# Mutating a minibinder against an Echinicola sigma-70 factor

The target, RNA polymerase sigma-70 factor from Echinicola: MVGESEQIVDGLRRGDRSVFKRLFDHYYTLLVLFAHKFVTDLDTARELVQDFFVYLWEFKEKLVIKVSIKSYMYTSVKNRCFNFLKLKRKSVSLENIDHDPGDGNHFFENMVYSEYENAFLQEIKNLPPRCQEVFRLKRFQHKTNQEIAEILSVSIKTVEAQMSIALRRLRDLSERIT

The starting binder, 76 residues long: MSPIYMIVLFDYLDDEEFDRFIDALERFIDRIERESGVDVLEVSDTPEFDRRFMEFLIEFADSVMEERARRRSSSQ

The site is mostly helical. The binder's first helix lies against hydrophobic target residues, including Phe38, Phe120 and Leu167. Its second helix meets the target's Lys70 and Tyr74, while its third reaches Lys37 and Arg171.

Nothing here has been made or tested: all structures and outcomes are computed. Each mutant changes the binder and is compared with the running best, initially the starting design.

## Ile4Ala and Ile7Leu

The complex with Ile4Ala and Ile7Leu is predicted to be about as tight as the starting one, which stays the running best. Ala4 keeps the target's Phe120 but trades Glu117, Leu121 and Ile124 for Glu123 and Leu170. Leu7 retains Phe38, Phe82 and Arg139 and also reaches Phe120, so repacking may offset the smaller alanine.

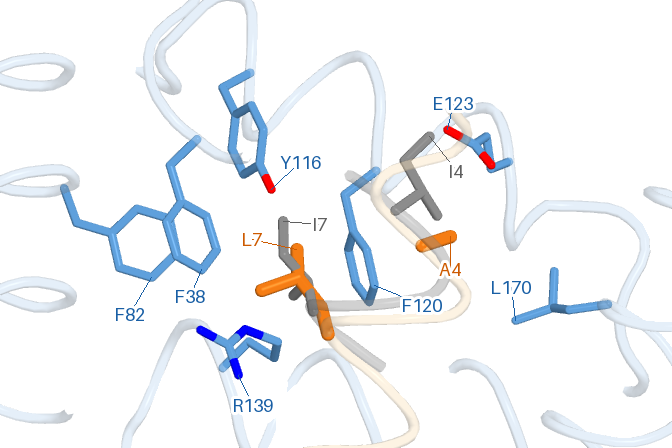
Ile7Leu and Ile4Ala near target Phe38, Phe82 and Phe120, with old side chains gray, new ones orange and target residues blue. Only one of the repeated predictions is pictured each time, with dashes for its possible hydrogen bonds; the description keeps to bonds found in a majority of the models.

## Asp19Glu and Met65Ile

Following Asp19Glu and Met65Ile, the target is predicted to be bound better. The longer Glu19 keeps hydrogen bonds to the target's Ser68 and Ser71 but leaves Val67. Ile65 stays against Ser164 and Leu167 while releasing Arg168. These contacts don't explain the gain, but both mutations carry forward as the running best.

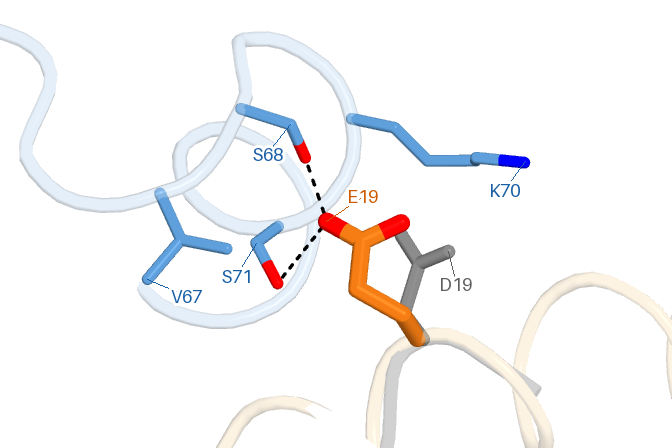
Asp19Glu with target Val67, Ser68, Lys70 and Ser71.

## Ile4Tyr and Leu25Met

The binder with Ile4Tyr and Leu25Met is expected to bind less avidly, so both are dropped. Ile4 sits against the target's Phe108, Phe120 and Leu121; tyrosine keeps only Phe120, moving toward Ala119 and Glu123. Met25 fits closer to Phe34 and Tyr74 than leucine does, perhaps too little to repay the lost hydrophobic packing.

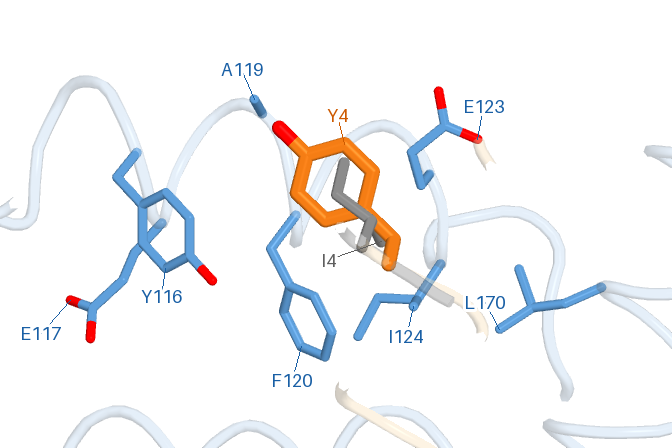
Ile4Tyr with target residues including Ala119, Phe120 and Glu123.

## Asp11Val and Leu41Ala

With Asp11Val and Leu41Ala, the binder is predicted to bind less avidly. Val11 gains nonpolar contact with the target's Phe135 and Met163 but cannot form aspartate's salt bridge to Arg139. In the binder's loop, Leu41 covers the target's Thr29, Val32 and Leu33, whereas alanine only grazes Thr29. Either loss could matter, and neither mutation stays.

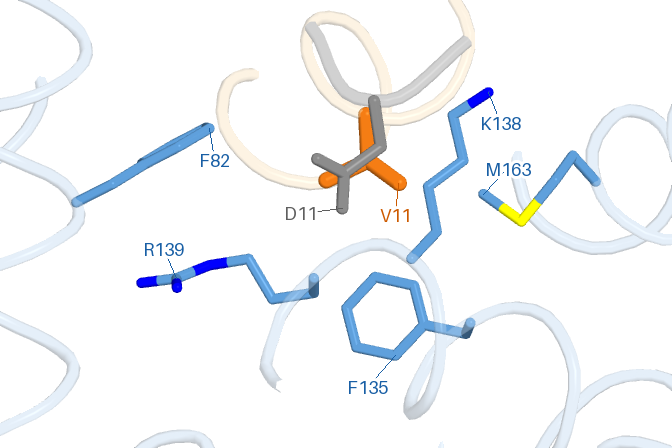
Asp11Val with target Phe82, Phe135, Lys138, Arg139 and Met163.

## Ile22Glu and Arg68Trp

Ile22Glu with Arg68Trp yields a binder predicted to grip far less firmly. Glu22 leaves the target's Tyr74, forming hydrogen bonds to His26 and Tyr27 and a salt bridge to Lys70. Trp68 exchanges a salt bridge with Glu160 for contact with Ser164 and Leu167. The whole binder shifts, suggesting the new contacts come at the expense of its fit. The pair is discarded.

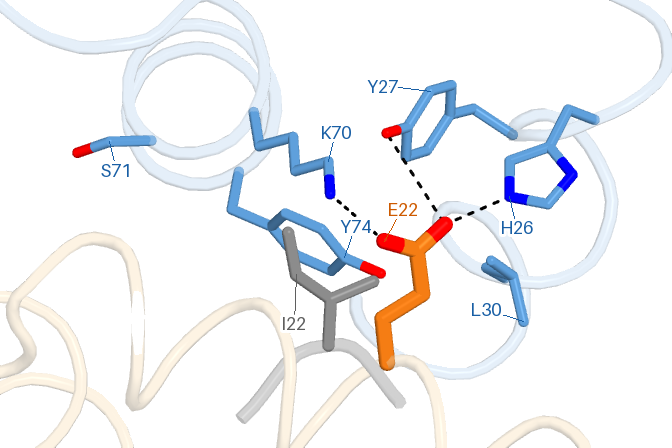
Ile22Glu with target residues including His26, Tyr27, Lys70 and Tyr74.

## Ile4Tyr and Leu9Phe

For Ile4Tyr and Leu9Phe, the prediction is a large loss of affinity, and neither is kept. This time Tyr4 holds the target's Phe120 and Leu121 and hydrogen-bonds to Arg89, though Phe108 is again lost. Phe9 only brushes Leu167, where leucine rests snugly. A rigid ring may be the wrong shape for that spot.

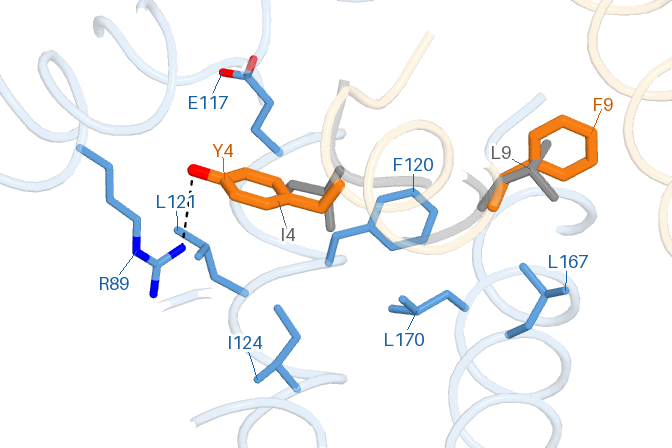
Ile4Tyr and Leu9Phe with target residues including Arg89, Phe120, Leu121 and Leu167.

## Asp50Pro and Phe53Met

The complex bearing Asp50Pro and Phe53Met is modelled as much looser, leaving the running best unchanged. Both positions face the target's Lys37. Met53 maintains contact, but Pro50 gives up the salt bridge, and the binder's Ser44 loses its backbone hydrogen bond to that lysine. Proline, lacking an amide hydrogen, may also disturb the third helix.

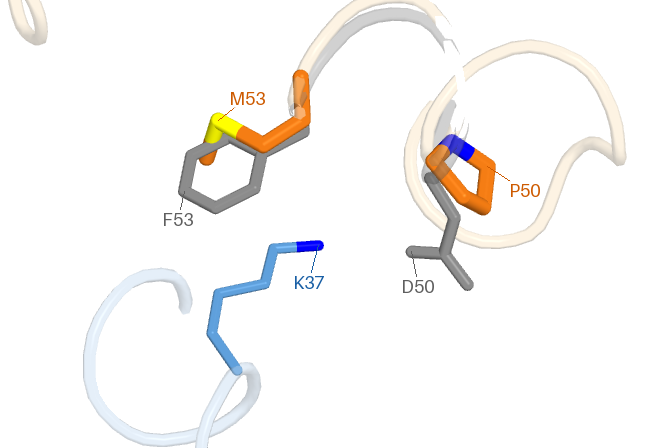
Phe53Met and Asp50Pro beside target Lys37.

## Val40Tyr and Ile58Asp

Following Val40Tyr and Ile58Asp, predicted binding is weaker, so both are set aside. Tyr40 extends the loop's reach from the target's Leu33 to Thr29 and Leu30, hydrogen-bonding to the latter's backbone. Asp58 stays beside Arg171 and adds a hydrogen bond to Ser174. These gains don't explain the decline, though aspartate is a poor helix former and is costly to shield from water.

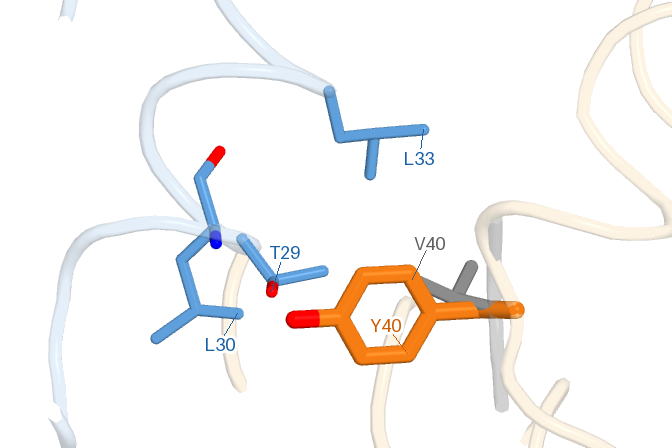
Val40Tyr with target Thr29, Leu30 and Leu33.

## Tyr5Trp and Glu26Asp

The binder with Tyr5Trp and Glu26Asp is expected to bind less avidly and is not retained. Trp5 reaches the target's Arg171 and Ser174 but loses Leu167, as do the binder's Val8 and Leu9. The larger ring may pry the helix away. The shorter Asp26 trades contact with the target's Leu30 for a salt bridge to Lys70.

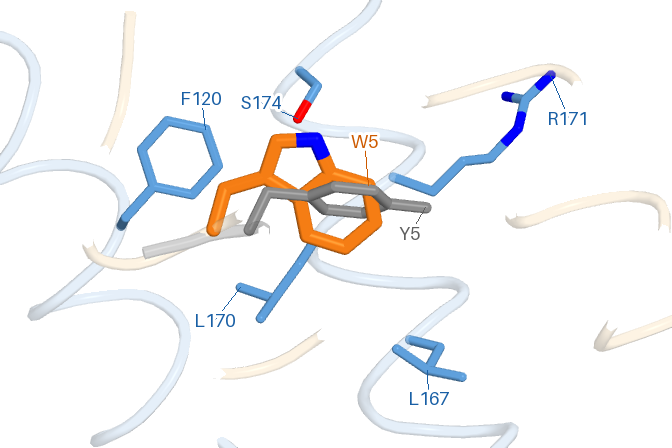
Tyr5Trp with target Phe120, Leu167, Leu170, Arg171 and Ser174.

## Ser2Val and Asp50Asn

With Ser2Val and Asp50Asn, the binder is predicted to bind much as before, so the running best stands. Val2 swaps packing against the target's Glu117 and Phe120 for a backbone hydrogen bond to Glu117. Asn50 replaces the salt bridge to Lys37 with a hydrogen bond, hinting that a neutral polar partner can suffice.

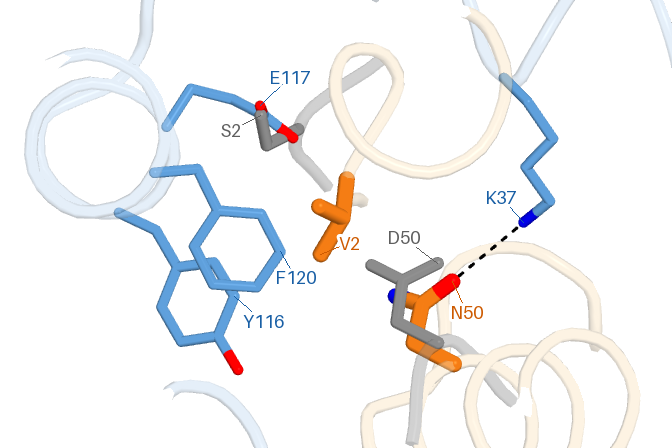
Ser2Val and Asp50Asn with target Lys37, Tyr116, Glu117 and Phe120.

## Ile7Val and Leu9Ile

Ile7Val with Leu9Ile yields a binder expected to grip far less firmly, and both are dropped. Val7 still meets the target's Phe82, Phe108 and Arg139, with one carbon fewer to fill the space. Ile9, branched closer to the backbone than leucine, hardly reaches Leu167. Precise shape seems to matter along this helix.

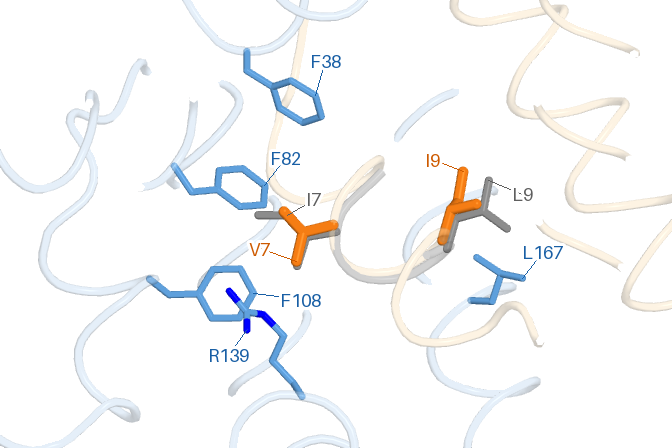
Ile7Val and Leu9Ile with target Phe38, Phe82, Phe108, Arg139 and Leu167.

## Leu9Trp and Tyr12Trp

The predicted outcome for Leu9Trp and Tyr12Trp is a steep fall in affinity, so neither carries forward. Trp9 keeps the target's Leu167. Trp12 keeps Met163, Ser164 and Leu167, adding a hydrogen bond to Ser164. These local contacts don't account for the fall, but the bulky rings may unsettle the fit: the binder's Met6 and Ser44 both lose the target's Lys37.

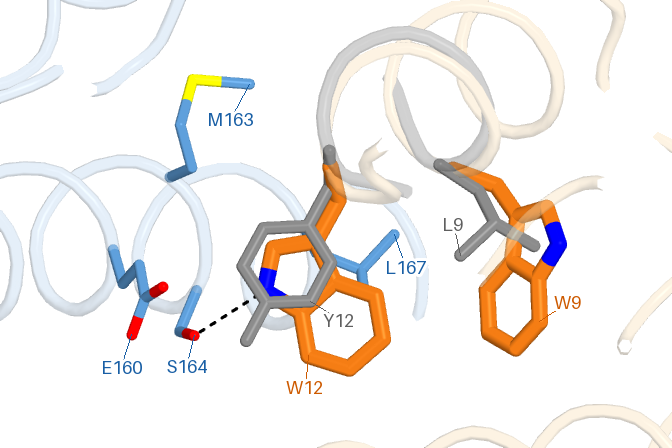
Tyr12Trp and Leu9Trp with target Glu160, Met163, Ser164 and Leu167.

## Ser2Val and Met6Leu

The complex with Ser2Val and Met6Leu is computed to be looser, and the running best remains. Val2 moves from the target's Glu117 and Phe120 to Lys37. Leu6 keeps Lys37 and Phe38, but the binder's Pro3 loses Phe38. Since Ser2Val was tolerated alongside Asp50Asn, suspicion falls on replacing the flexible methionine, though that mutation is never tried alone.

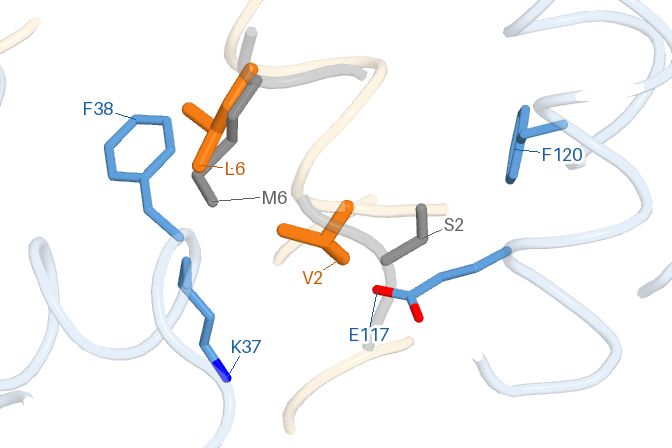
Met6Leu and Ser2Val with target Lys37, Phe38, Glu117 and Phe120.

## Glu19Lys and Ile22Leu

Following Glu19Lys and Ile22Leu, the target is predicted to be bound far worse, and the pair is discarded. Lys19 touches the target's Val67 but forfeits the hydrogen bonds to Ser68 and Ser71, and its positive charge may repel Lys70. Leu22 preserves Lys70 and Tyr74 and adds Ser71, making the charge reversal the more plausible cause.

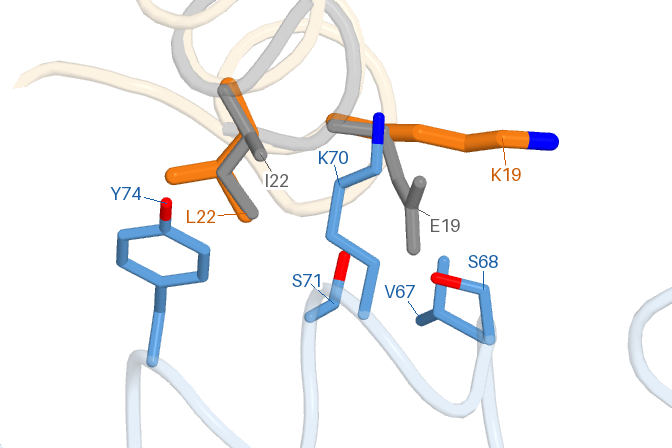
Ile22Leu and Glu19Lys with target Val67, Ser68, Lys70, Ser71 and Tyr74.

## Ile29Ala and Ser36Thr

The binder with Ile29Ala and Ser36Thr is expected to bind more avidly, and it becomes the running best. Ala29 nearly relinquishes the target's Leu30 and Leu33, while position 36 has no stable target contact before or after. However, the binder's Phe21 and Leu25 now settle against the target's Phe34, and its Ser44 hydrogen-bonds to His36. Less bulk may let the second helix seat better, though the two mutations cannot be separated.

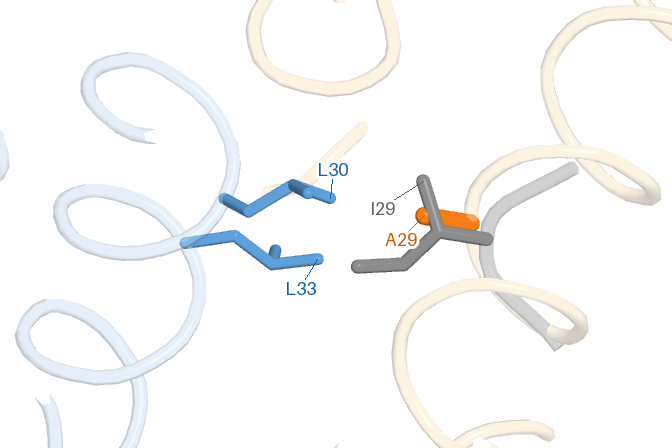
Ile29Ala with target Leu30 and Leu33.

## The best design

The best design combines Asp19Glu, Met65Ile, Ile29Ala and Ser36Thr. It is predicted to bind far better than the start, with a confidently modelled interface.

Its sequence: MSPIYMIVLFDYLDDEEFERFIDALERFADRIERETGVDVLEVSDTPEFDRRFMEFLIEFADSVIEERARRRSSSQ

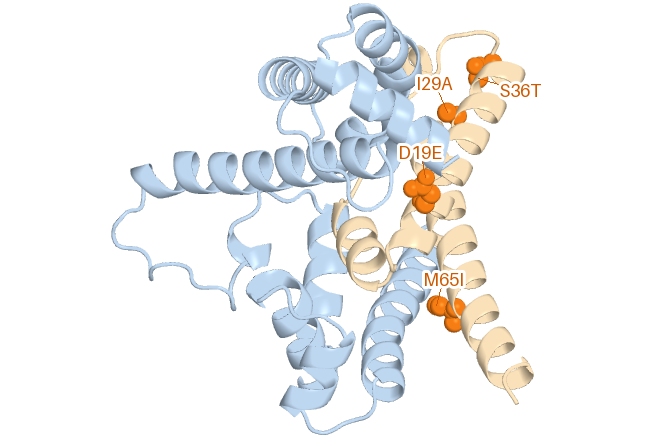
The final complex, with the target pale blue, the binder pale orange and side chains that differ from the start as orange spheres.

## What this target wants

Because the mutations come in pairs, preferences at single positions are inferences. The predictions favor a closely fitted, hydrophobic first helix. The binder's Ile4, Met6, Ile7 and Phe10 cover the patch around the target's Phe38, Phe82 and Phe120, while its Tyr5, Val8, Leu9 and Tyr12 surround the target's Leu167. Position 9 looks especially particular: every mutant replacing its leucine fares far worse.

Elsewhere, they favor nonpolar side chains at binder positions 22, 41 and 65, and a small one at 29. Acids at 11 and 19 complement the target's Arg139 and, in the final model, Ser68 and Lys70. Aspartate or asparagine at 50 suits the target's Lys37, and arginine at 68 pairs with its Glu160.

The predictions discourage larger aromatics in the first helix, proline at 50, lysine at 19 and acids at 22 or 58. Extra contacts alone do not promise tighter modelled binding; this target appears to reward side chains that let the surrounding helices sit well.